# Shaping a nanobody against a SET domain methyltransferase

A phenylalanine stood out on this SET domain-containing protein-lysine N-methyltransferase, its ring set in a loop among isoleucines and acidic residues. A 115-residue nanobody (VHH) was modelled against that surface. All structures and binding changes described here were computed, not measured.

Target sequence: MDVSTYISQKGKKGAKSKIEGRGLLAVKPIKKGEIVAIKGGHIIDWETLKKHEKLIGASYLQIADDFILAPLTKSEIDKVMMFLNHSCSPNVGVRGEITFVAMRDIKAGEELTIDYAMIDDNNYRMKCSCGARNCRKVVTGKDWKRKDLQRKYGNYFSTFLLAKIKREK

Starting nanobody: EVQLVESGGGLVQAGESLRLSCAASGSNVRIYIMGWYRQPPGKQREGVAAILSDGSTAYAESVKGRFAISKANAKNTVYLQMNSLRPEDTAVYYCKVFGSLPDYWGQGTQVTVSS

Computed backbone of the complex, before any changes:
Amino acid sequence: MDVSTYISQKGKKGAKSKIEGRGLLAVKPIKKGEIVAIKGGHIIDWETLKKHEKLIGASYLQIADDFILAPLTKSEIDKVMMFLNHSCSPNVGVRGEITFVAMRDIKAGEELTIDYAMIDDNNYRMKCSCGARNCRKVVTGKDWKRKDLQRKYGNYFSTFLLAKIKREK
Amino acid sequence: EVQLVESGGGLVQAGESLRLSCAASGSNVRIYIMGWYRQPPGKQREGVAAILSDGSTAYAESVKGRFAISKANAKNTVYLQMNSLRPEDTAVYYCKVFGSLPDYWGQGTQVTVSS
């Protein structure tokens, strides 16, 4: 089985990003609700991620408390990575745990971005340079707990986070 | 659309074993990942084990070495072998399919482990 991430033909992965490094760019208009990516990779746990941390870098996706999709070899990195950068004003959200959809109509030329609050429940922490006017400056693996983000993103959180949010209300 | 049917739950004593099975049926979903989640009494659903179509597996830390997930080849069926069961393994166990569309869940099967 090929572990490659699916990217819509309307997106170009690995393009130069205005946010950071390489990104995912819309090359055709994308309608709200369209699938832009479906994450591939091997299923691993946190112990394995830590052991291969330098190799995997940011090319993983958490899909449950203990389940992670990631590449395991150098040759897999680019075909597993979604190139979805973080933005505090994103245009992509989650359906399920591995399916990424447009949250609004997206014009050709826009970068496709996600707020990592919709996908992380871990100890991740990073300074944010997304450039959005509402940038929260620091993004953490606990941002899903923020009530303002819960209202903003609604049901676009990964399923395992939606379950946690519903129990806390 | 996919239908998931779990079986194999029940009441057992601590230290005993159970084997759960989940049969997936349907014609319009590629099954990439199948897995087991559980919901302990009064707690949120948590992932237990998952298996990819290539046979790779992952486990929750609390079940490593005790539980084993496997799949039947020519069938969309996964098994969860649960050995050395503990009272904290008491939960409703759900089968789950990750696909290119929304997640599919089974209705759940109760596992109760008495001390």
């Amino acid at each position: 089985m090929d572990v490659s991430t699916y990217i819509s033909q309307k997106g170009k992965k690995g393009a130069k990003s205005k946010i950071e490094g390489r990104g995912l760019l819309a090359v055709k208009p994308i309608k709200k609700g369209e699938i832009v990516a479906i994450k591939g990779g091997h299923i691993i746990d946190w112990e394995t991620l830590k052991k291969h941390e330098k190799l995997i870098g940011a090319s993983y996706l958490q899909i449950a408390d203990d389940f992670i999709l990631a590449p395991l070899t150098k040759s897999e990195i680019d075909k597993v990575m979604m190139f979805l950068n973080h933005s505090c004003s994103p245009n992509v959200g989650v359906r399920g745990e591995i399916t990424f959809v447009a949250m609004r109509d997206i014009k050709a030329g826009e970068e496709l971005t996600i707020d990592y609050a919709m996908i992380d429940d871990n100890n991740y922490r990073m300074k944010c340079s997304c450039g959005a006017r509402n940038c929260r400056k620091v993004v953490t693996g606990k941002d899903w707990k923020r009530k303002d983000l819960q209202r903003k993103y609604g049901n676009y959180f990964s399923t395992f986070l939606l379950a946690k949010i519903k129990r806390e209300k | 659309e996919v239908q998931l049917v779990e079986s194999g739950g029940g009441l057992v004593q601590a230290g005993e074993s159970l084997r759960l099975s989940c049969a997936a049926s349907g014609s319009n979903v590629r099954i990439y990942i199948m897995g087991w989640y559980r919901q302990p009494p009064g707690k949120q659903r948590e992932g237990v084990a998952a298996i990819l179509s290539d046979g790779s597996t992952a486990y929750a830390e609390s079940v490593k070495g005790r539980f084993a997930i496997s799949k039947a080849n020519a069938k969309n069926t996964v098994y969860l072998q649960m050995n050395s069961l503990r009272p904290e393994d008491t939960a409703v166990y759900y089968c789950k399919v990750f696909g290119s569309l929304p997640d599919y869940w089974g209705q759940g099967t109760q596992v109760t482990v008495s001390s």

Numbering runs sequentially along each chain rather than following an antibody scheme. At the start, the binder's CDR2 loop lay across target H42, I43, I44 and the phenylalanine, F67, while CDR3 faced target I63, E97 and T99. Every substitution was in the binder, and each step was built on and compared with the best design so far.

## The CDR3 charges and the CDR2 edge

Step 1 made K96E and L101K in CDR3, and predicted binding worsened greatly. Binder K96 had formed a salt bridge with target E97, whereas L101 had no steady partner. The variant could not be placed confidently on the target. Setting one acid against another was a plausible cause, although the substitutions were not separated.

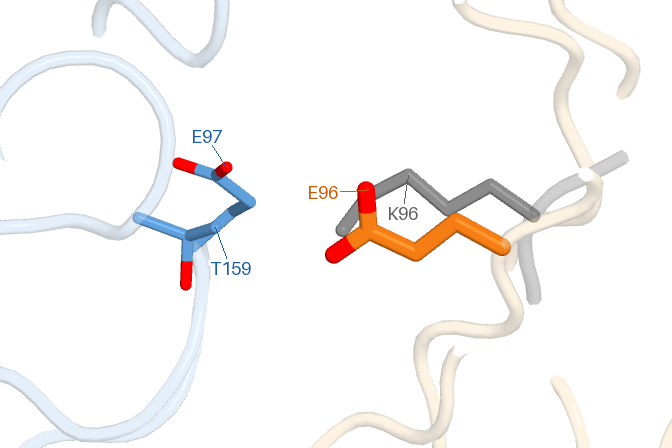
K96E near target E97 and T159, with the old side chain gray, the new one orange and target residues blue. Dashes in these pictures mark polar contacts in a single prediction; a bond that most other predictions lack is treated as absent in the text.

With L52Q in CDR2, step 2 was predicted to bind much more strongly. Leucine had rested against target H42 and I43. Glutamine kept the I43 contact and hydrogen-bonded to the backbone of target G41, while binder D54 gained contact with target V3. An amide on a flexible stem probably suited this mixture of exposed backbone and hydrocarbon. L52Q was carried forward.

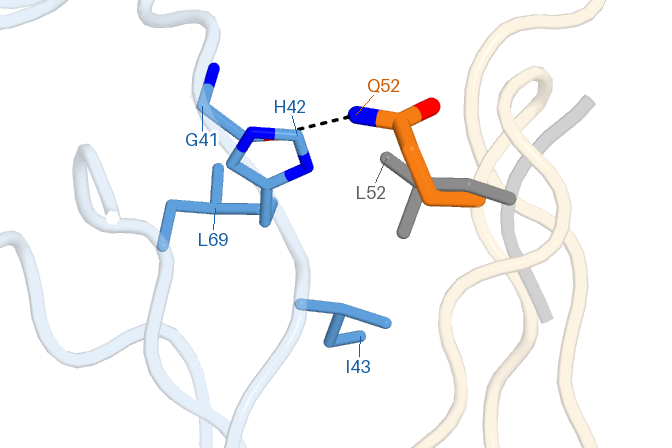
L52Q with target G41, H42, I43 and L69.

For step 3, Y59M in CDR2 and D103L in CDR3, the model estimated diminished binding. Position 59 only grazed the target with either side chain. Leucine at 103 removed a negative charge near target E97 and packed against target G96 and T159. These seemingly helpful changes did not explain the loss, and the pair was dropped.

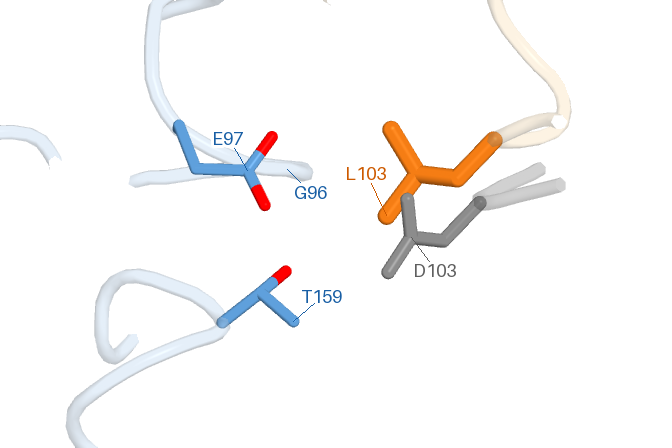
D103L with target G96, E97 and T159.

Under Q52Y and Y59E in step 4, predicted binding was severely impaired. Tyrosine at 52 lay against target G41 and I43 but lacked glutamine's hydrogen bond, and glutamate at 59 lost its slight touch on target D66 and F67. Either the missing bond or the new charge near an acidic patch could have been responsible.

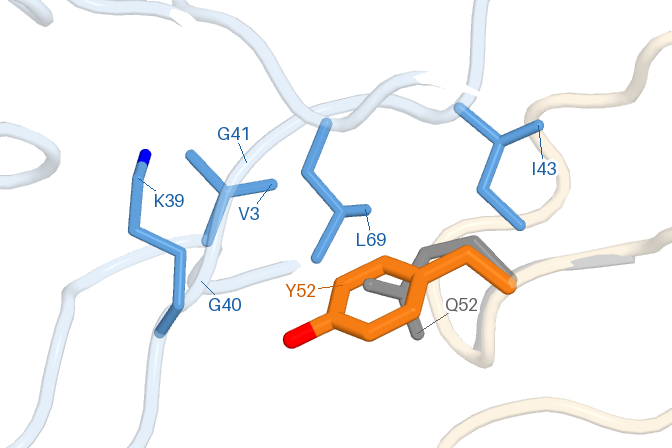
Q52Y with target V3, K39, G40, G41, I43 and L69.

## Around the target's phenylalanine

Step 5 combined A50S in CDR2 with L101V in CDR3, which appeared to render the binder far less potent in the model. Serine still met target F67, but brought a polar hydroxyl to a nonpolar ring. Leucine at 101 had by now settled against target R95 and T99, and the shorter valine reached only R95. Both changes may have cost something.

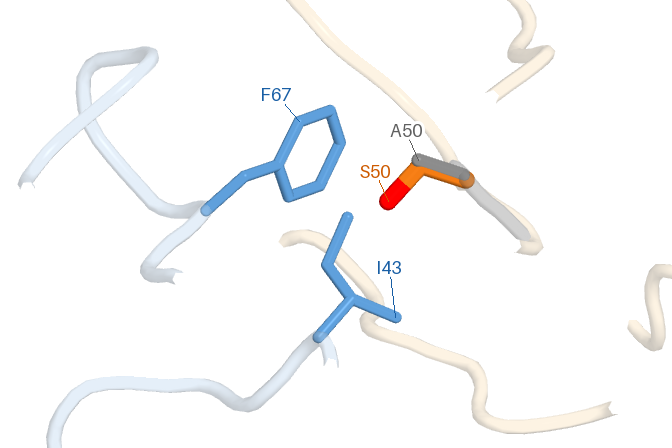
A50S with target I43 and F67.

The prediction for step 6, T57F in CDR2, was essentially no effect. Threonine and phenylalanine alike only brushed target I43 and I44, so the larger ring apparently found little to cover. Threonine was retained.

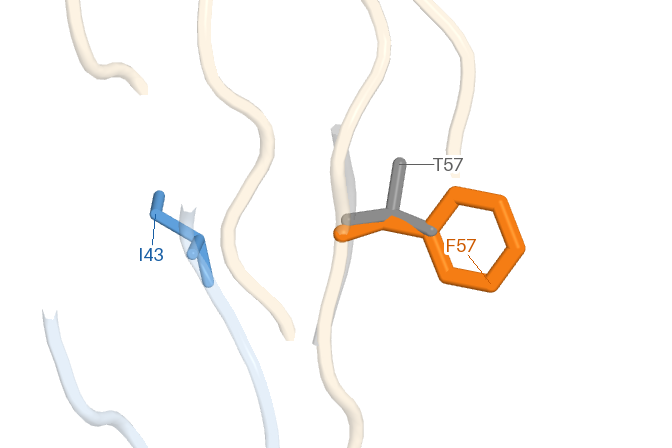
T57F beside target I43.

Step 7 brought A50T and D54I into CDR2, and computed binding fell sharply. Threonine, like serine, stayed against target F67. Binder D54 had touched target M1 and V3 and hydrogen-bonded to target H42, whereas isoleucine kept only M1. Binder S56 also lost its bond to the backbone of target I43, though Q52 gained one. The lost H42 bond and the bulkier, more polar residue at 50 were both possible causes.

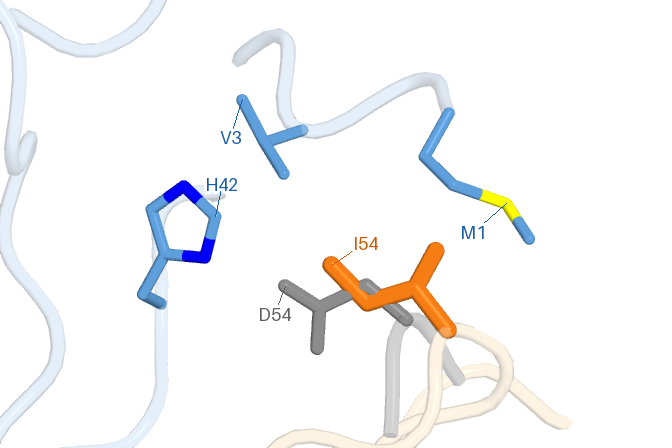
D54I with target M1, V3 and H42.

Given F98K in CDR3, step 8 was expected to bind far less strongly. Phenylalanine had packed against target I63, F67 and E97. Lysine kept I63 and E97, exchanged F67 for target I98, and formed a salt bridge with E97. This single substitution suggested that a flexible, charged chain was a poor replacement for a broad nonpolar ring, even with an acid to pair with.

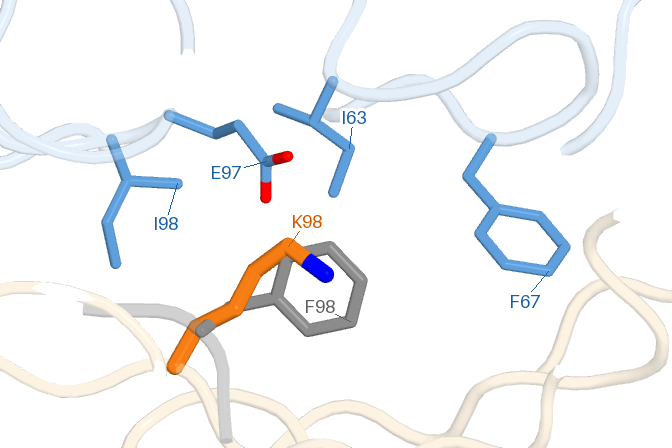
F98K with target I63, F67, E97 and I98.

In step 9, the model estimated that A58S in CDR2 weakened binding. Alanine had nestled against target I44 and F67. Serine kept both, touched target D45 and hydrogen-bonded to the backbones of target I44 and D66. A hydroxyl must shed water to enter an interface, and the new bonds may not have repaid that cost.

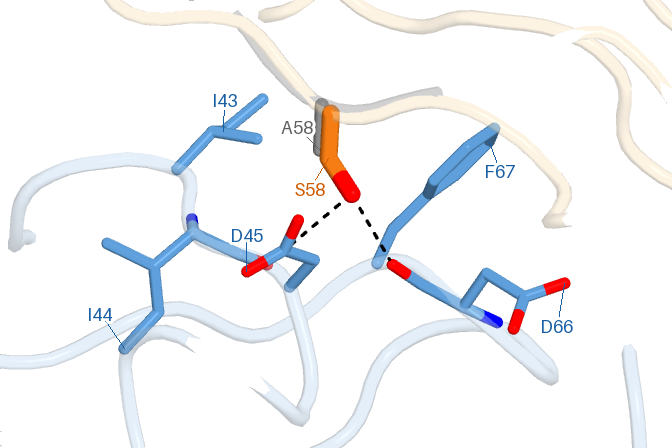
A58S with target I43, I44, D45, D66 and F67.

## CDR2 along the target strand

Predicted binding under step 10's S56R and A58G, both in CDR2, was badly impaired. Binder S56 had packed on target I43 and bonded to its backbone, but arginine turned to target H42 instead. Binder D54 lost its bond to H42, and framework K64 lost its salt bridge to target E47. Glycine at 58, lacking a methyl group, only skimmed target I43 and F67. The pair seemed to disturb the fit all along the loop.

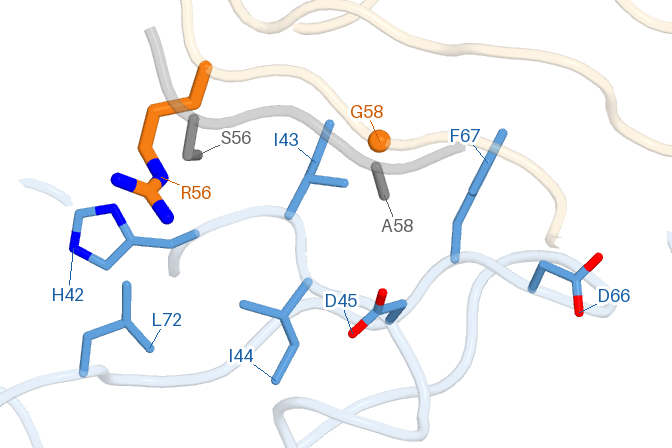
S56R and A58G with target H42, I43, I44, D45, D66, F67 and L72.

Step 11 paired T57F with Y59F, which made the binder more potent in the prediction. Position 57 still only brushed target I43 and I44, and position 59 target D66 and F67, so the contacts did not explain the gain. Since T57F alone had been neutral, removing the tyrosine hydroxyl may have mattered, by itself or in combination. Both substitutions were carried forward.

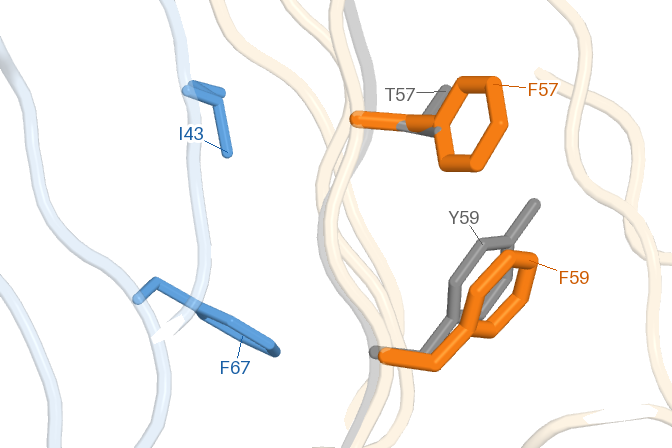
Y59F and T57F with target I43 and F67.

The computed effect of step 12, A58D with F98Y, was strongly unfavorable. Alanine had been touching target I44, D45 and F67, and phenylalanine target I63, F67 and E97, but the variant had no reliable bound arrangement. An aspartate beside target D45 could have been repelled, and tyrosine's hydroxyl may have lacked room.

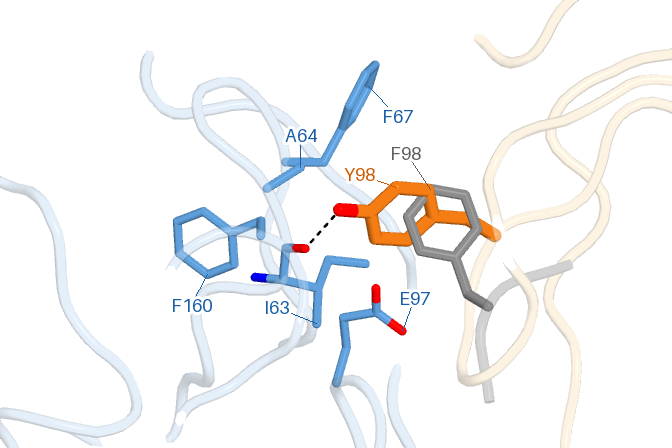
F98Y with target I63, A64, F67, E97 and F160.

Step 13 introduced A58L in CDR2 and G99S in CDR3, and predicted binding worsened markedly. Leucine kept target I44 and F67 and traded D45 for I43, while binder D54 lost its hold on target V3 and H42. Glycine at 99 had skimmed target R95 through I98, and serine grazed only target I98 and T99. Added bulk at either position may have shifted the loops.

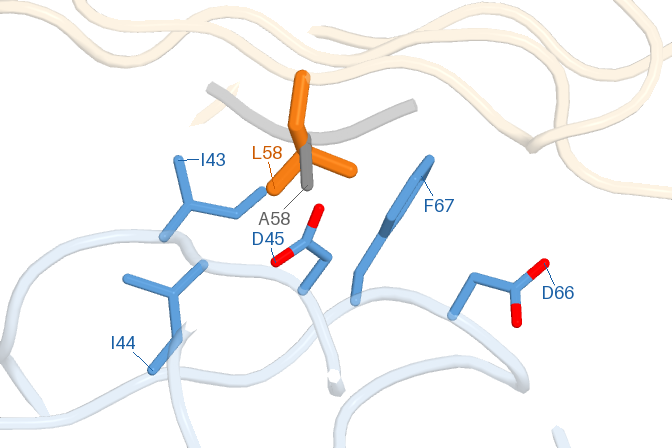
A58L with target I43, I44, D45, D66 and F67.

## The CDR3 tip and the flanking contacts

Carrying K96S and G99D in CDR3, step 14 was predicted to bind much less strongly. Serine gave up the salt bridge to target E97, and aspartate made only glancing contact with target I98 and T99. Removing a positive charge while adding a negative one probably made the loop a poor match for E97, echoing step 1.

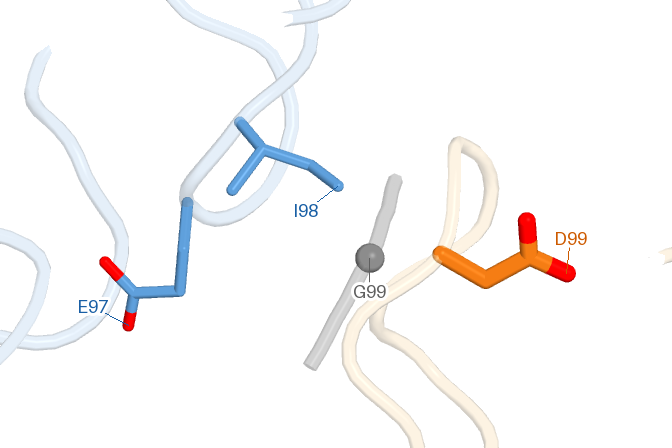
G99D with target E97 and I98.

For A58Y with S100N in step 15, the model estimated a steep drop in binding. Binder A58 had sat against target I44, D45 and F67, and S100 in CDR3 against target T99. No confident complex emerged afterward. Tyrosine may have been too large for alanine's place, though asparagine's share remained unknown.

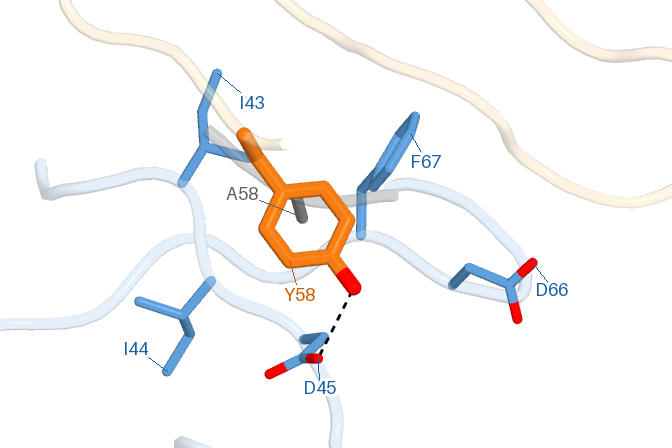
A58Y with target I43, I44, D45, D66 and F67.

Under D54E in step 16, predicted binding was preserved. Glutamate lost contact with target M1 but still touched target V3 and hydrogen-bonded to target H42. Keeping the carboxylate apparently mattered more than its exact reach. Aspartate stayed in the design.

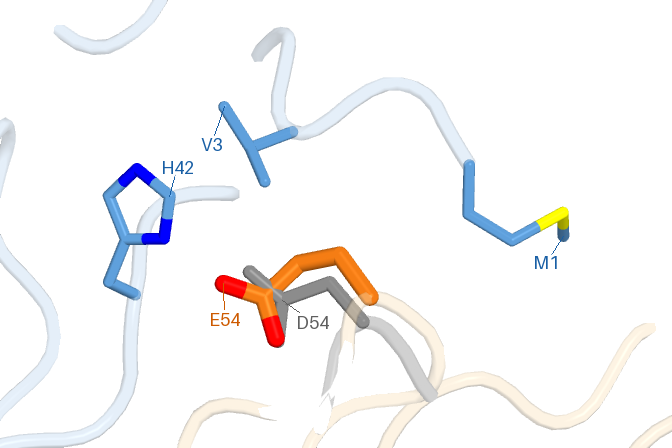
D54E with target M1, V3 and H42.

Step 17 made S100P and P102N in CDR3, rendering the binder more potent in the model. Serine had rested on target T99, whereas proline packed against target I38 and its backbone hydrogen-bonded to T99. Position 102 went from no steady contact to a light touch on target R95. Binder L101 gained a backbone bond to R95, Q52 reached target V3, and framework Y37 met target F67 as binder F98 left it. Moving the proline may have reshaped the loop favorably, and both substitutions were kept.

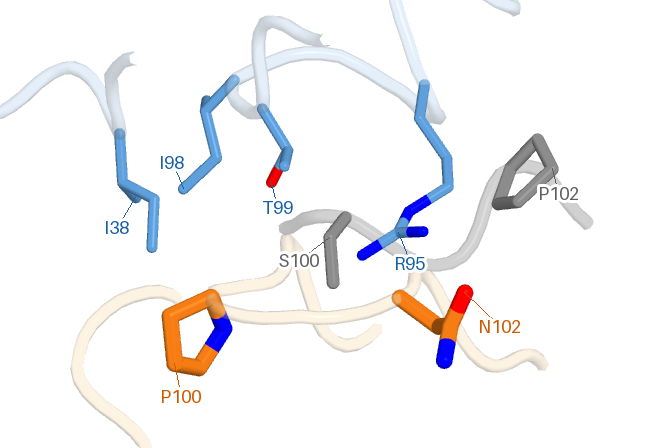
S100P and P102N with target I38, R95, I98 and T99, the old binder laid onto the new pose.

## What this target wants from a binder

The best design overall carried L52Q, T57F, Y59F, S100P and P102N. Its interface was modelled confidently, and it was predicted to bind far better than the starting nanobody.

Final nanobody: EVQLVESGGGLVQAGESLRLSCAASGSNVRIYIMGWYRQPPGKQREGVAAIQSDGSFAFAESVKGRFAISKANAKNTVYLQMNSLRPEDTAVYYCKVFGPLNDYWGQGTQVTVSS

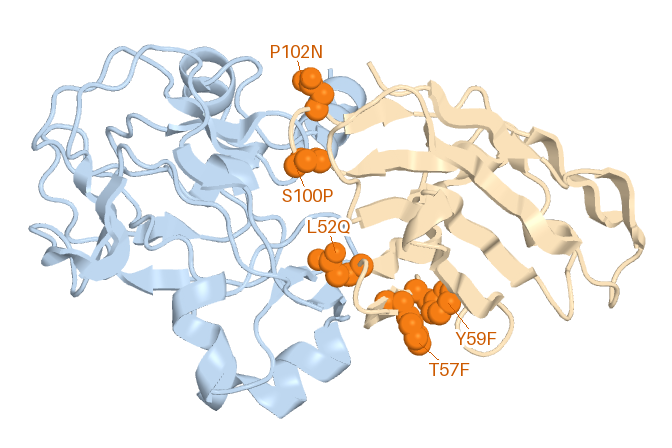
The whole final complex, target pale blue and binder pale orange, with side chains that differ from the start as orange spheres.

In CDR2, the predictions favored glutamine at 52 for the backbone of target G41, an acid at 54 for target H42, and serine at 56 for the backbone of target I43. Alanines at 50 and 58 suited target F67, with the clearest evidence at 58, where even serine alone was unfavorable. Phenylalanines at 57 and 59 helped as a pair.

In CDR3, the predictions favored lysine at 96 opposite target E97, phenylalanine at 98 against target I63, glycine at 99, and proline at 100 together with asparagine at 102. Much of the evidence came from paired substitutions, but it argued against bulk or polarity beside target F67, a charge in place of binder F98, and new acids near target E97 or D45. An added hydrogen bond or salt bridge did not by itself improve predicted binding, and appeared to help only where the side chain also fitted its surroundings.